Student: The target is a HigB family toxin of a type II toxin-antitoxin system, from unclassified Caldilineaceae: MDLINEPIIDRAKRKHADARDWLTNWCHEVRSSSWENPDAVRNLFPRASILPDNRVVFRVKGNRYRLIVHIDYRKGIVVAVFFGTHAEYDEFNAREA

The starting nanobody, numbered sequentially, is: QVQLVESGGGLVQAGGSLRLSCAASGFTIDGKFMAWYRQAPGKEREWVAAIADDGITTKYADSVKGRFTISRDNAKNTVYLQMNSLKPEDTAVYYCYVARLRQYWGQGTQVTVSA

Tutor: All structures and binding outcomes here are predicted from modelled complexes, not measured.

Student: What does D53Y do in the binder's CDR2?

Tutor: It is predicted to be tolerated, with no clear gain, so the parent stays. Tyrosine keeps the backbone hydrogen bond to target Asn5 and trades the salt bridge with Arg11 for packing against Pro7, Ile8 and Arg11. The ring's contacts may offset the lost charge pair.

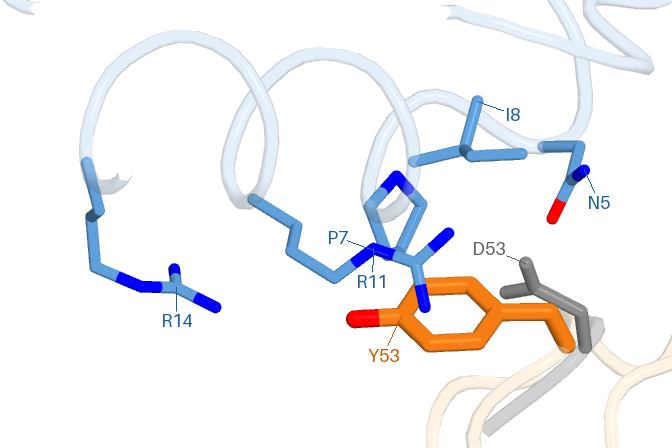
D53Y near target Asn5, Pro7, Ile8 and Arg11, with the old side chain gray, the new one orange and target residues blue. Dashes in these pictures mark polar contacts in a single prediction; the description keeps to bonds found in a majority of the models.

Student: And A52L + Q103E, in CDR2 and CDR3?

Tutor: The calculation strongly disfavors the pair. In the parent, Ala52 rests against target Pro7, while Gln103 touches His70 and hydrogen-bonds to the backbone of target Asp53. The variant cannot be placed reliably, so crowding by leucine and repulsion between glutamate and that aspartate are only possibilities.

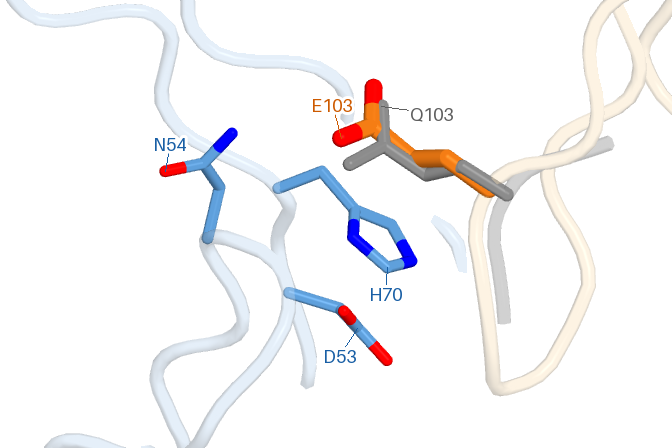
Q103E beside target Asp53, Asn54 and His70.

Student: What about A52F alone?

Tutor: The modelled interaction gets weaker. Phenylalanine reaches target Ile4 and Asn5 as well as Pro7, but binder Trp47 loses Ile4 and binder Thr57 loses Pro7. The ring seems to displace its neighbors' contacts.

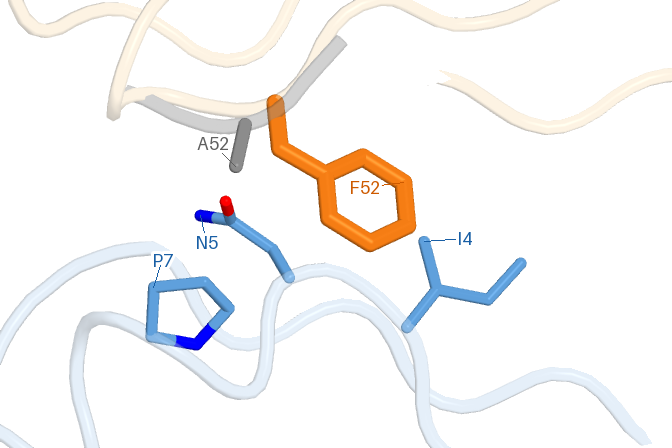
A52F with target Ile4, Asn5 and Pro7.

Student: How does R102W fare in CDR3?

Tutor: It is predicted to be highly advantageous, and becomes the parent. Arginine only grazes the target, whereas tryptophan lies against target Asp53 and hydrogen-bonds to the backbone of Glu96. Binder Gln103 also settles against that aspartate. The broad ring probably covers this surface better than a flexible, charged chain.

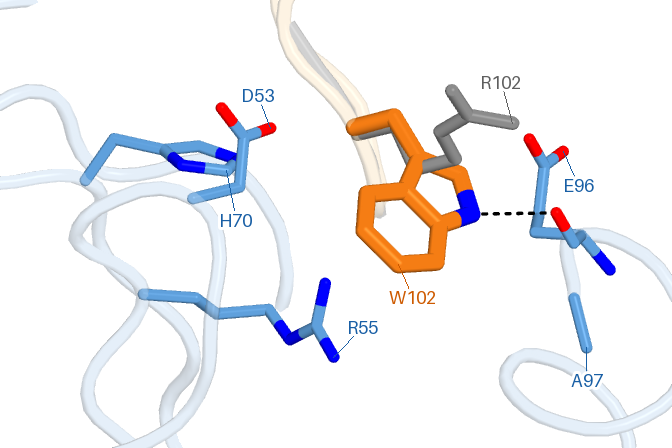
R102W among target Asp53, Arg55, His70, Glu96 and Ala97.

Student: What comes of F33Y + D54I?

Tutor: The modelled interaction gets much weaker. In CDR1, Tyr33 keeps phenylalanine's contacts with target Ile4, Asn5 and Val79. In CDR2, Ile54 leans on target Arg11, which aspartate only brushed, and binder Trp102 loses its hydrogen bond. A hydroxyl near nonpolar residues or the loss of an acid near arginine could be costly, but this step cannot separate them.

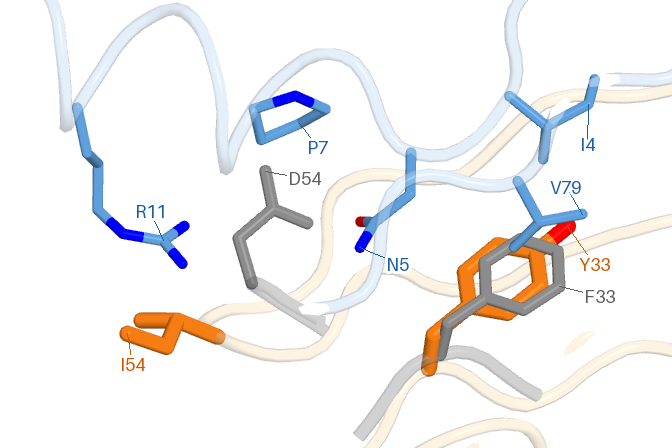
F33Y + D54I with target Ile4, Asn5, Pro7, Arg11 and Val79.

Student: And F33V + K59R?

Tutor: The calculation favors this pair, and both carry forward. Val33 keeps target Asn5 and Val79 but releases Ile4. In CDR2, Arg59 replaces lysine's salt bridge to target Asp2 with one to Glu6, touches Ile4 and hydrogen-bonds to the Leu3 backbone. Binder Trp47 gains target Ile77, though Trp102 loses its hydrogen bond. The smaller valine may let the surfaces settle together, but either replacement could be responsible.

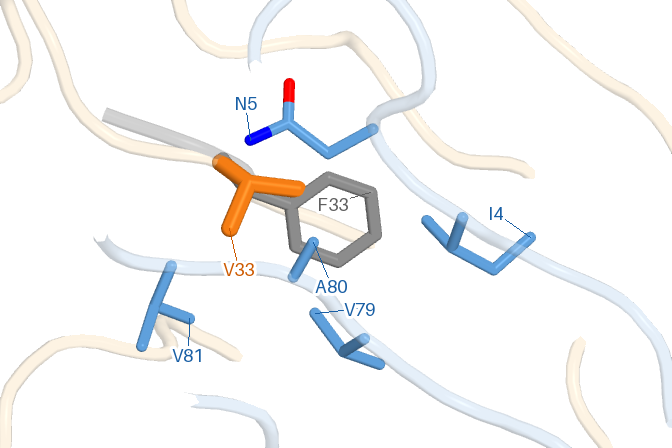
F33V near target Ile4, Asn5, Val79, Ala80 and Val81.

Student: What happens with I29V + R59K?

Tutor: The modelled interaction gets stronger, making this the parent. The restored Lys59 keeps the bond to target Leu3 but gives up Ile4 and Glu6, while binder Ala50 picks up Ile4. Position 29, in CDR1, has no lasting target contact with either side chain, so the contacts hardly explain the gain.

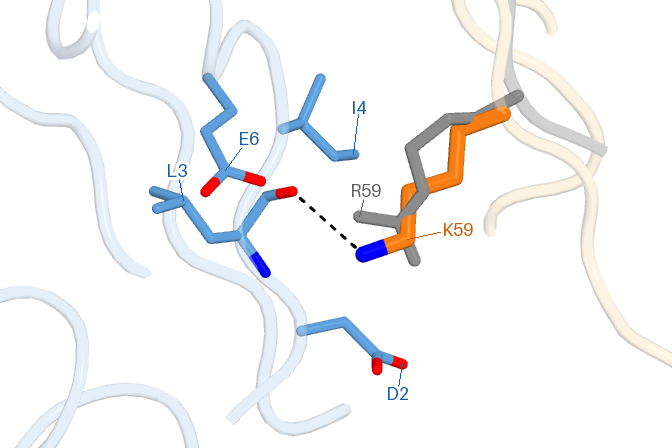
R59K beside target Asp2, Leu3, Ile4 and Glu6.

Student: What does A99R do in CDR3?

Tutor: It is predicted to be severely damaging. Ala99 sits just within reach of target His70, Val79 and Val81, and the variant finds no dependable binding position. A long, charged side chain probably fits poorly in this largely nonpolar spot.

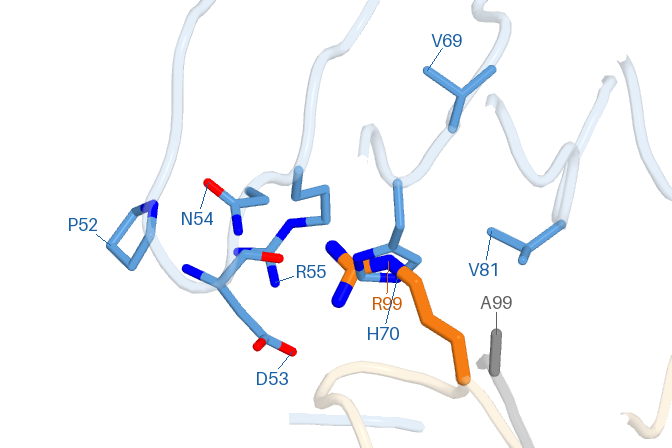
A99R laid onto the parent's pose, near target Arg55, His70 and Val81.

Student: Further along that loop, what about R100G + L101F?

Tutor: The calculation disfavors them. Gly100 keeps the backbone bond to target His70 but loses arginine's packing and salt bridge with Glu96. Phe101 retains leucine's contacts and adds target Ala97. Hydrogen bonds shift elsewhere too. The lost charge pair or a floppier loop might outweigh the added packing, though phenylalanine could share the blame.

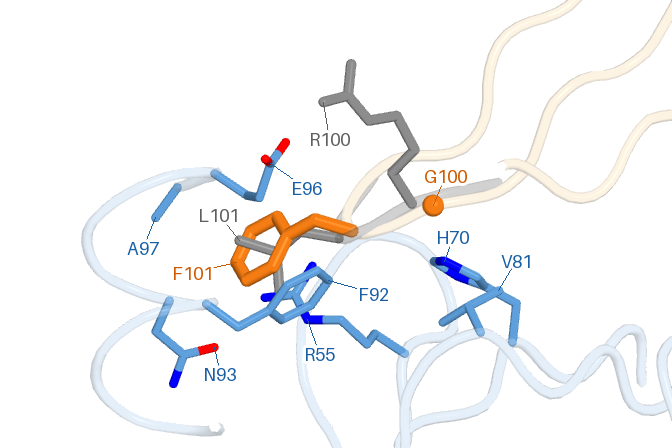
R100G + L101F with target Arg55, His70, Phe92, Asn93, Glu96 and Ala97.

Student: And T57S + L101Q?

Tutor: This pair is predicted to be damaging. In CDR2, Ser57 still touches target Pro7. Gln101 keeps the backbone bonds to target Arg55 and His70 but loses Asn93, and binder Asp53 and Gln103 each lose a hydrogen bond. A polar amide plausibly suits the surface around target Phe92 less well than leucine.

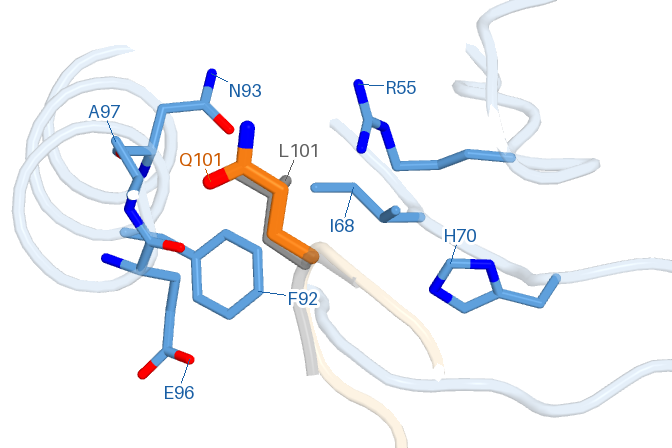
L101Q among target Arg55, Ile68, His70, Phe92, Asn93 and Glu96.

Student: How does D53T + T57N turn out?

Tutor: The modelled interaction weakens. Thr53 keeps the hydrogen bonds to target Asn5 but loses the Arg11 salt bridge. Asn57 stays against target Pro7, while binder Asp54 slips off it. Unlike tyrosine earlier, threonine adds no packing in return for the charge, which may matter, although asparagine's part is unresolved.

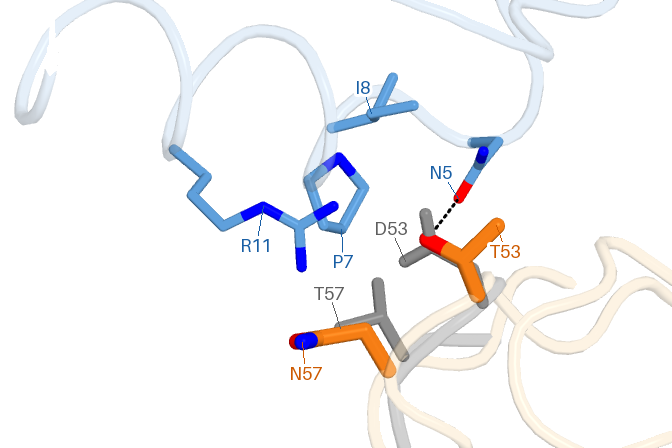
D53T + T57N with target Asn5, Pro7, Ile8 and Arg11.

Student: What does K59R do by itself?

Tutor: It is predicted to be tolerated, without a clear benefit, so lysine stays. Arginine adds salt bridges to target Asp2 and Glu6 and touches Ile4, which binder Ala50 loses. Since these two residues seem interchangeable, the earlier gains more likely come from Val33 and Val29.

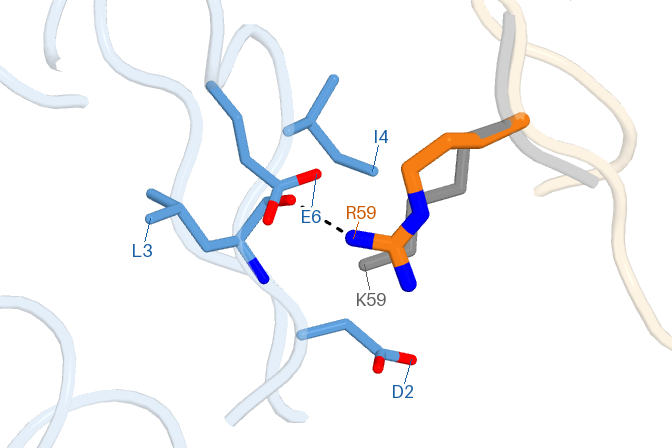
K59R beside target Asp2, Leu3, Ile4 and Glu6.

Student: And D54N + T57S?

Tutor: The modelled interaction is essentially unchanged, and the parent stays. Asn54 rests on target Pro7 as aspartate does, while Ser57 draws back from it. Neither the charge at 54 nor the methyl at 57 appears essential, which points toward L101Q as the problem in the earlier pair.

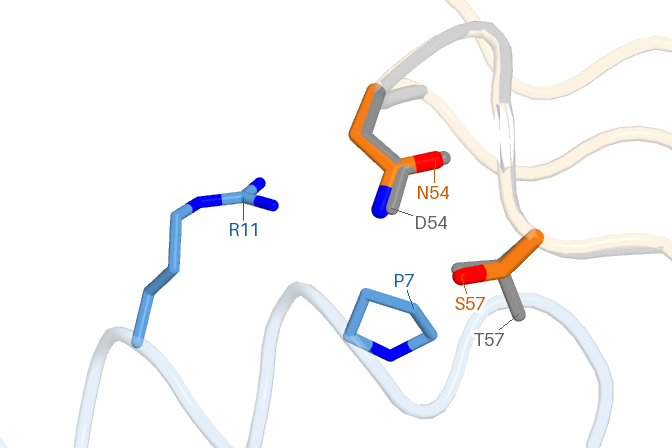
D54N + T57S near target Pro7 and Arg11.

Student: In CDR3, what about Y97L + W102Q?

Tutor: The calculation disfavors them heavily. Tyr97 lightly touches target His70 and Val79, whereas leucine makes no lasting contact. Gln102 loses tryptophan's packing on target Asp53, and binder Gln103 loses all its hydrogen bonds to that residue. Removing both rings may leave the loop poorly supported.

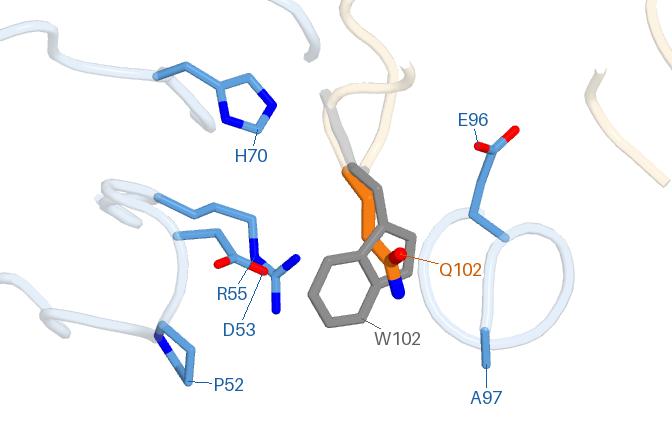
W102Q near target Asp53, Arg55, His70 and Glu96.

Student: And W102Q alone?

Tutor: It is predicted to be damaging, though less so than the pair. Glutamine only skims target Asp53, and binder Gln103 loses part of its hydrogen bonding there. Tryptophan therefore matters in its own right, and the comparison suggests Tyr97 helps too, perhaps by bracing the loop.

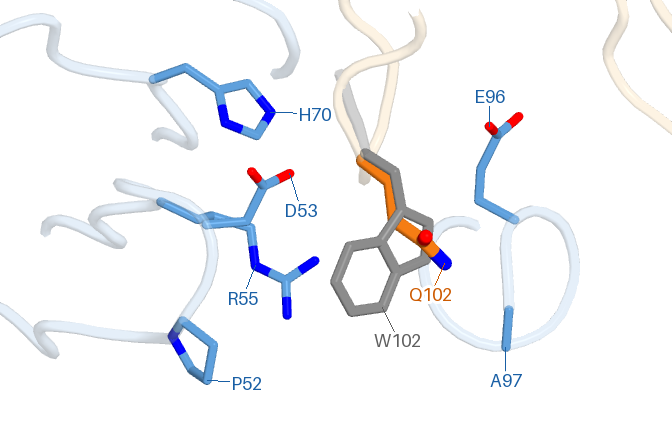
W102Q alone, with target Asp53, Arg55, His70 and Glu96.

Student: What follows from D54H + L101I?

Tutor: The modelled interaction weakens sharply. His54 leaves target Pro7, and binder Asp53 loses a hydrogen bond to Asn5. Ile101 keeps target Phe92, Asn93 and Glu96 but loses the packing on Arg55 and the backbone bond to His70. Branching close to the backbone may distort the loop, though histidine could also contribute.

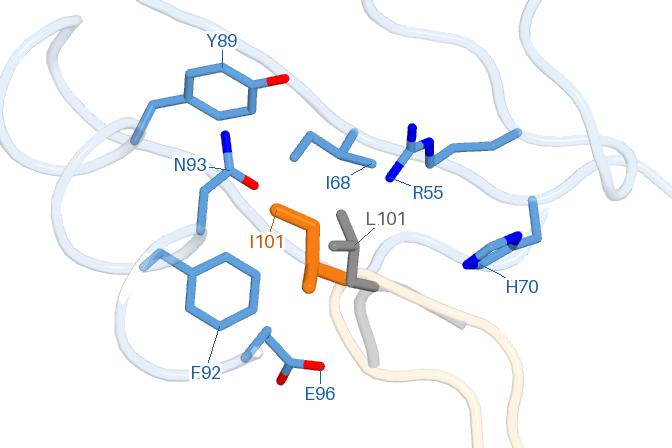
L101I among target Arg55, His70, Phe92, Asn93 and Glu96.

Student: And W102T + Q103S?

Tutor: They are predicted to be very damaging. Thr102 scarcely reaches target Asp53. Ser103 keeps some hydrogen bonding to it but loses the bond to its backbone and the packing on both it and His70. Together, the shorter side chains probably leave this patch uncovered.

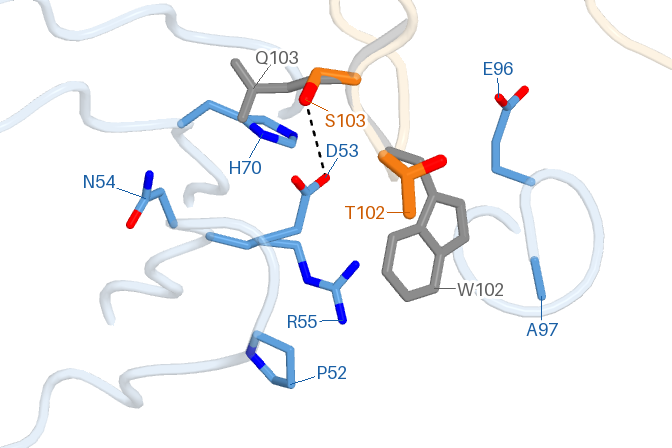
W102T + Q103S near target Asp53, Asn54, Arg55 and His70.

Student: Which design is best overall, and what does this target want?

Tutor: The best carries I29V + F33V + R102W, and the calculation strongly favors it over the start: QVQLVESGGGLVQAGGSLRLSCAASGFTVDGKVMAWYRQAPGKEREWVAAIADDGITTKYADSVKGRFTISRDNAKNTVYLQMNSLKPEDTAVYYCYVARLWQYWGQGTQVTVSA

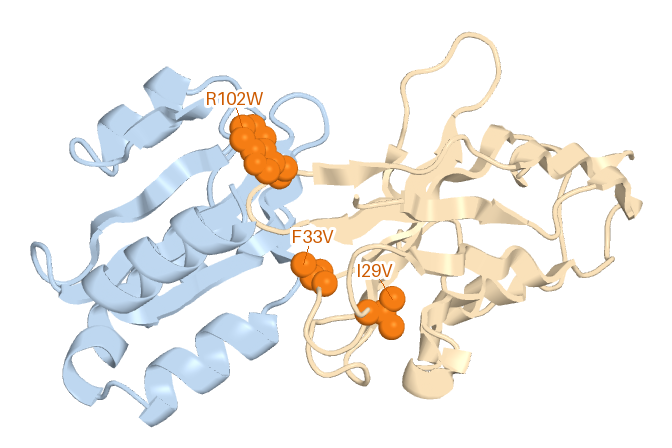
The final complex, with the target pale blue, the binder pale orange and side chains that differ from the start as orange spheres.

In CDR3, the predictions favor a large ring, Trp102, against target Asp53, with Gln103 hydrogen-bonding alongside. They favor retaining Arg100 opposite target Glu96 and nonpolar Leu101 against Phe92, with the backbone of both bonded to His70, and Tyr97 nearby.

Around target Ile4, Asn5, Pro7 and Val79, they favor compact binder residues, Val33 and Ala52, while framework Trp47 covers Ile4 and Ile77 and Glu44 pairs with Arg74. Binder position 53 can meet target Arg11 with an acid or an aromatic ring, and 59 accepts lysine or arginine. Val29 seems to help indirectly.

The predictions argue against bulk at binder position 52, arginine at 99 and smaller polar residues at 102. Replacing Leu101 or putting isoleucine or histidine at 54 also looks risky, though that evidence comes only from paired replacements.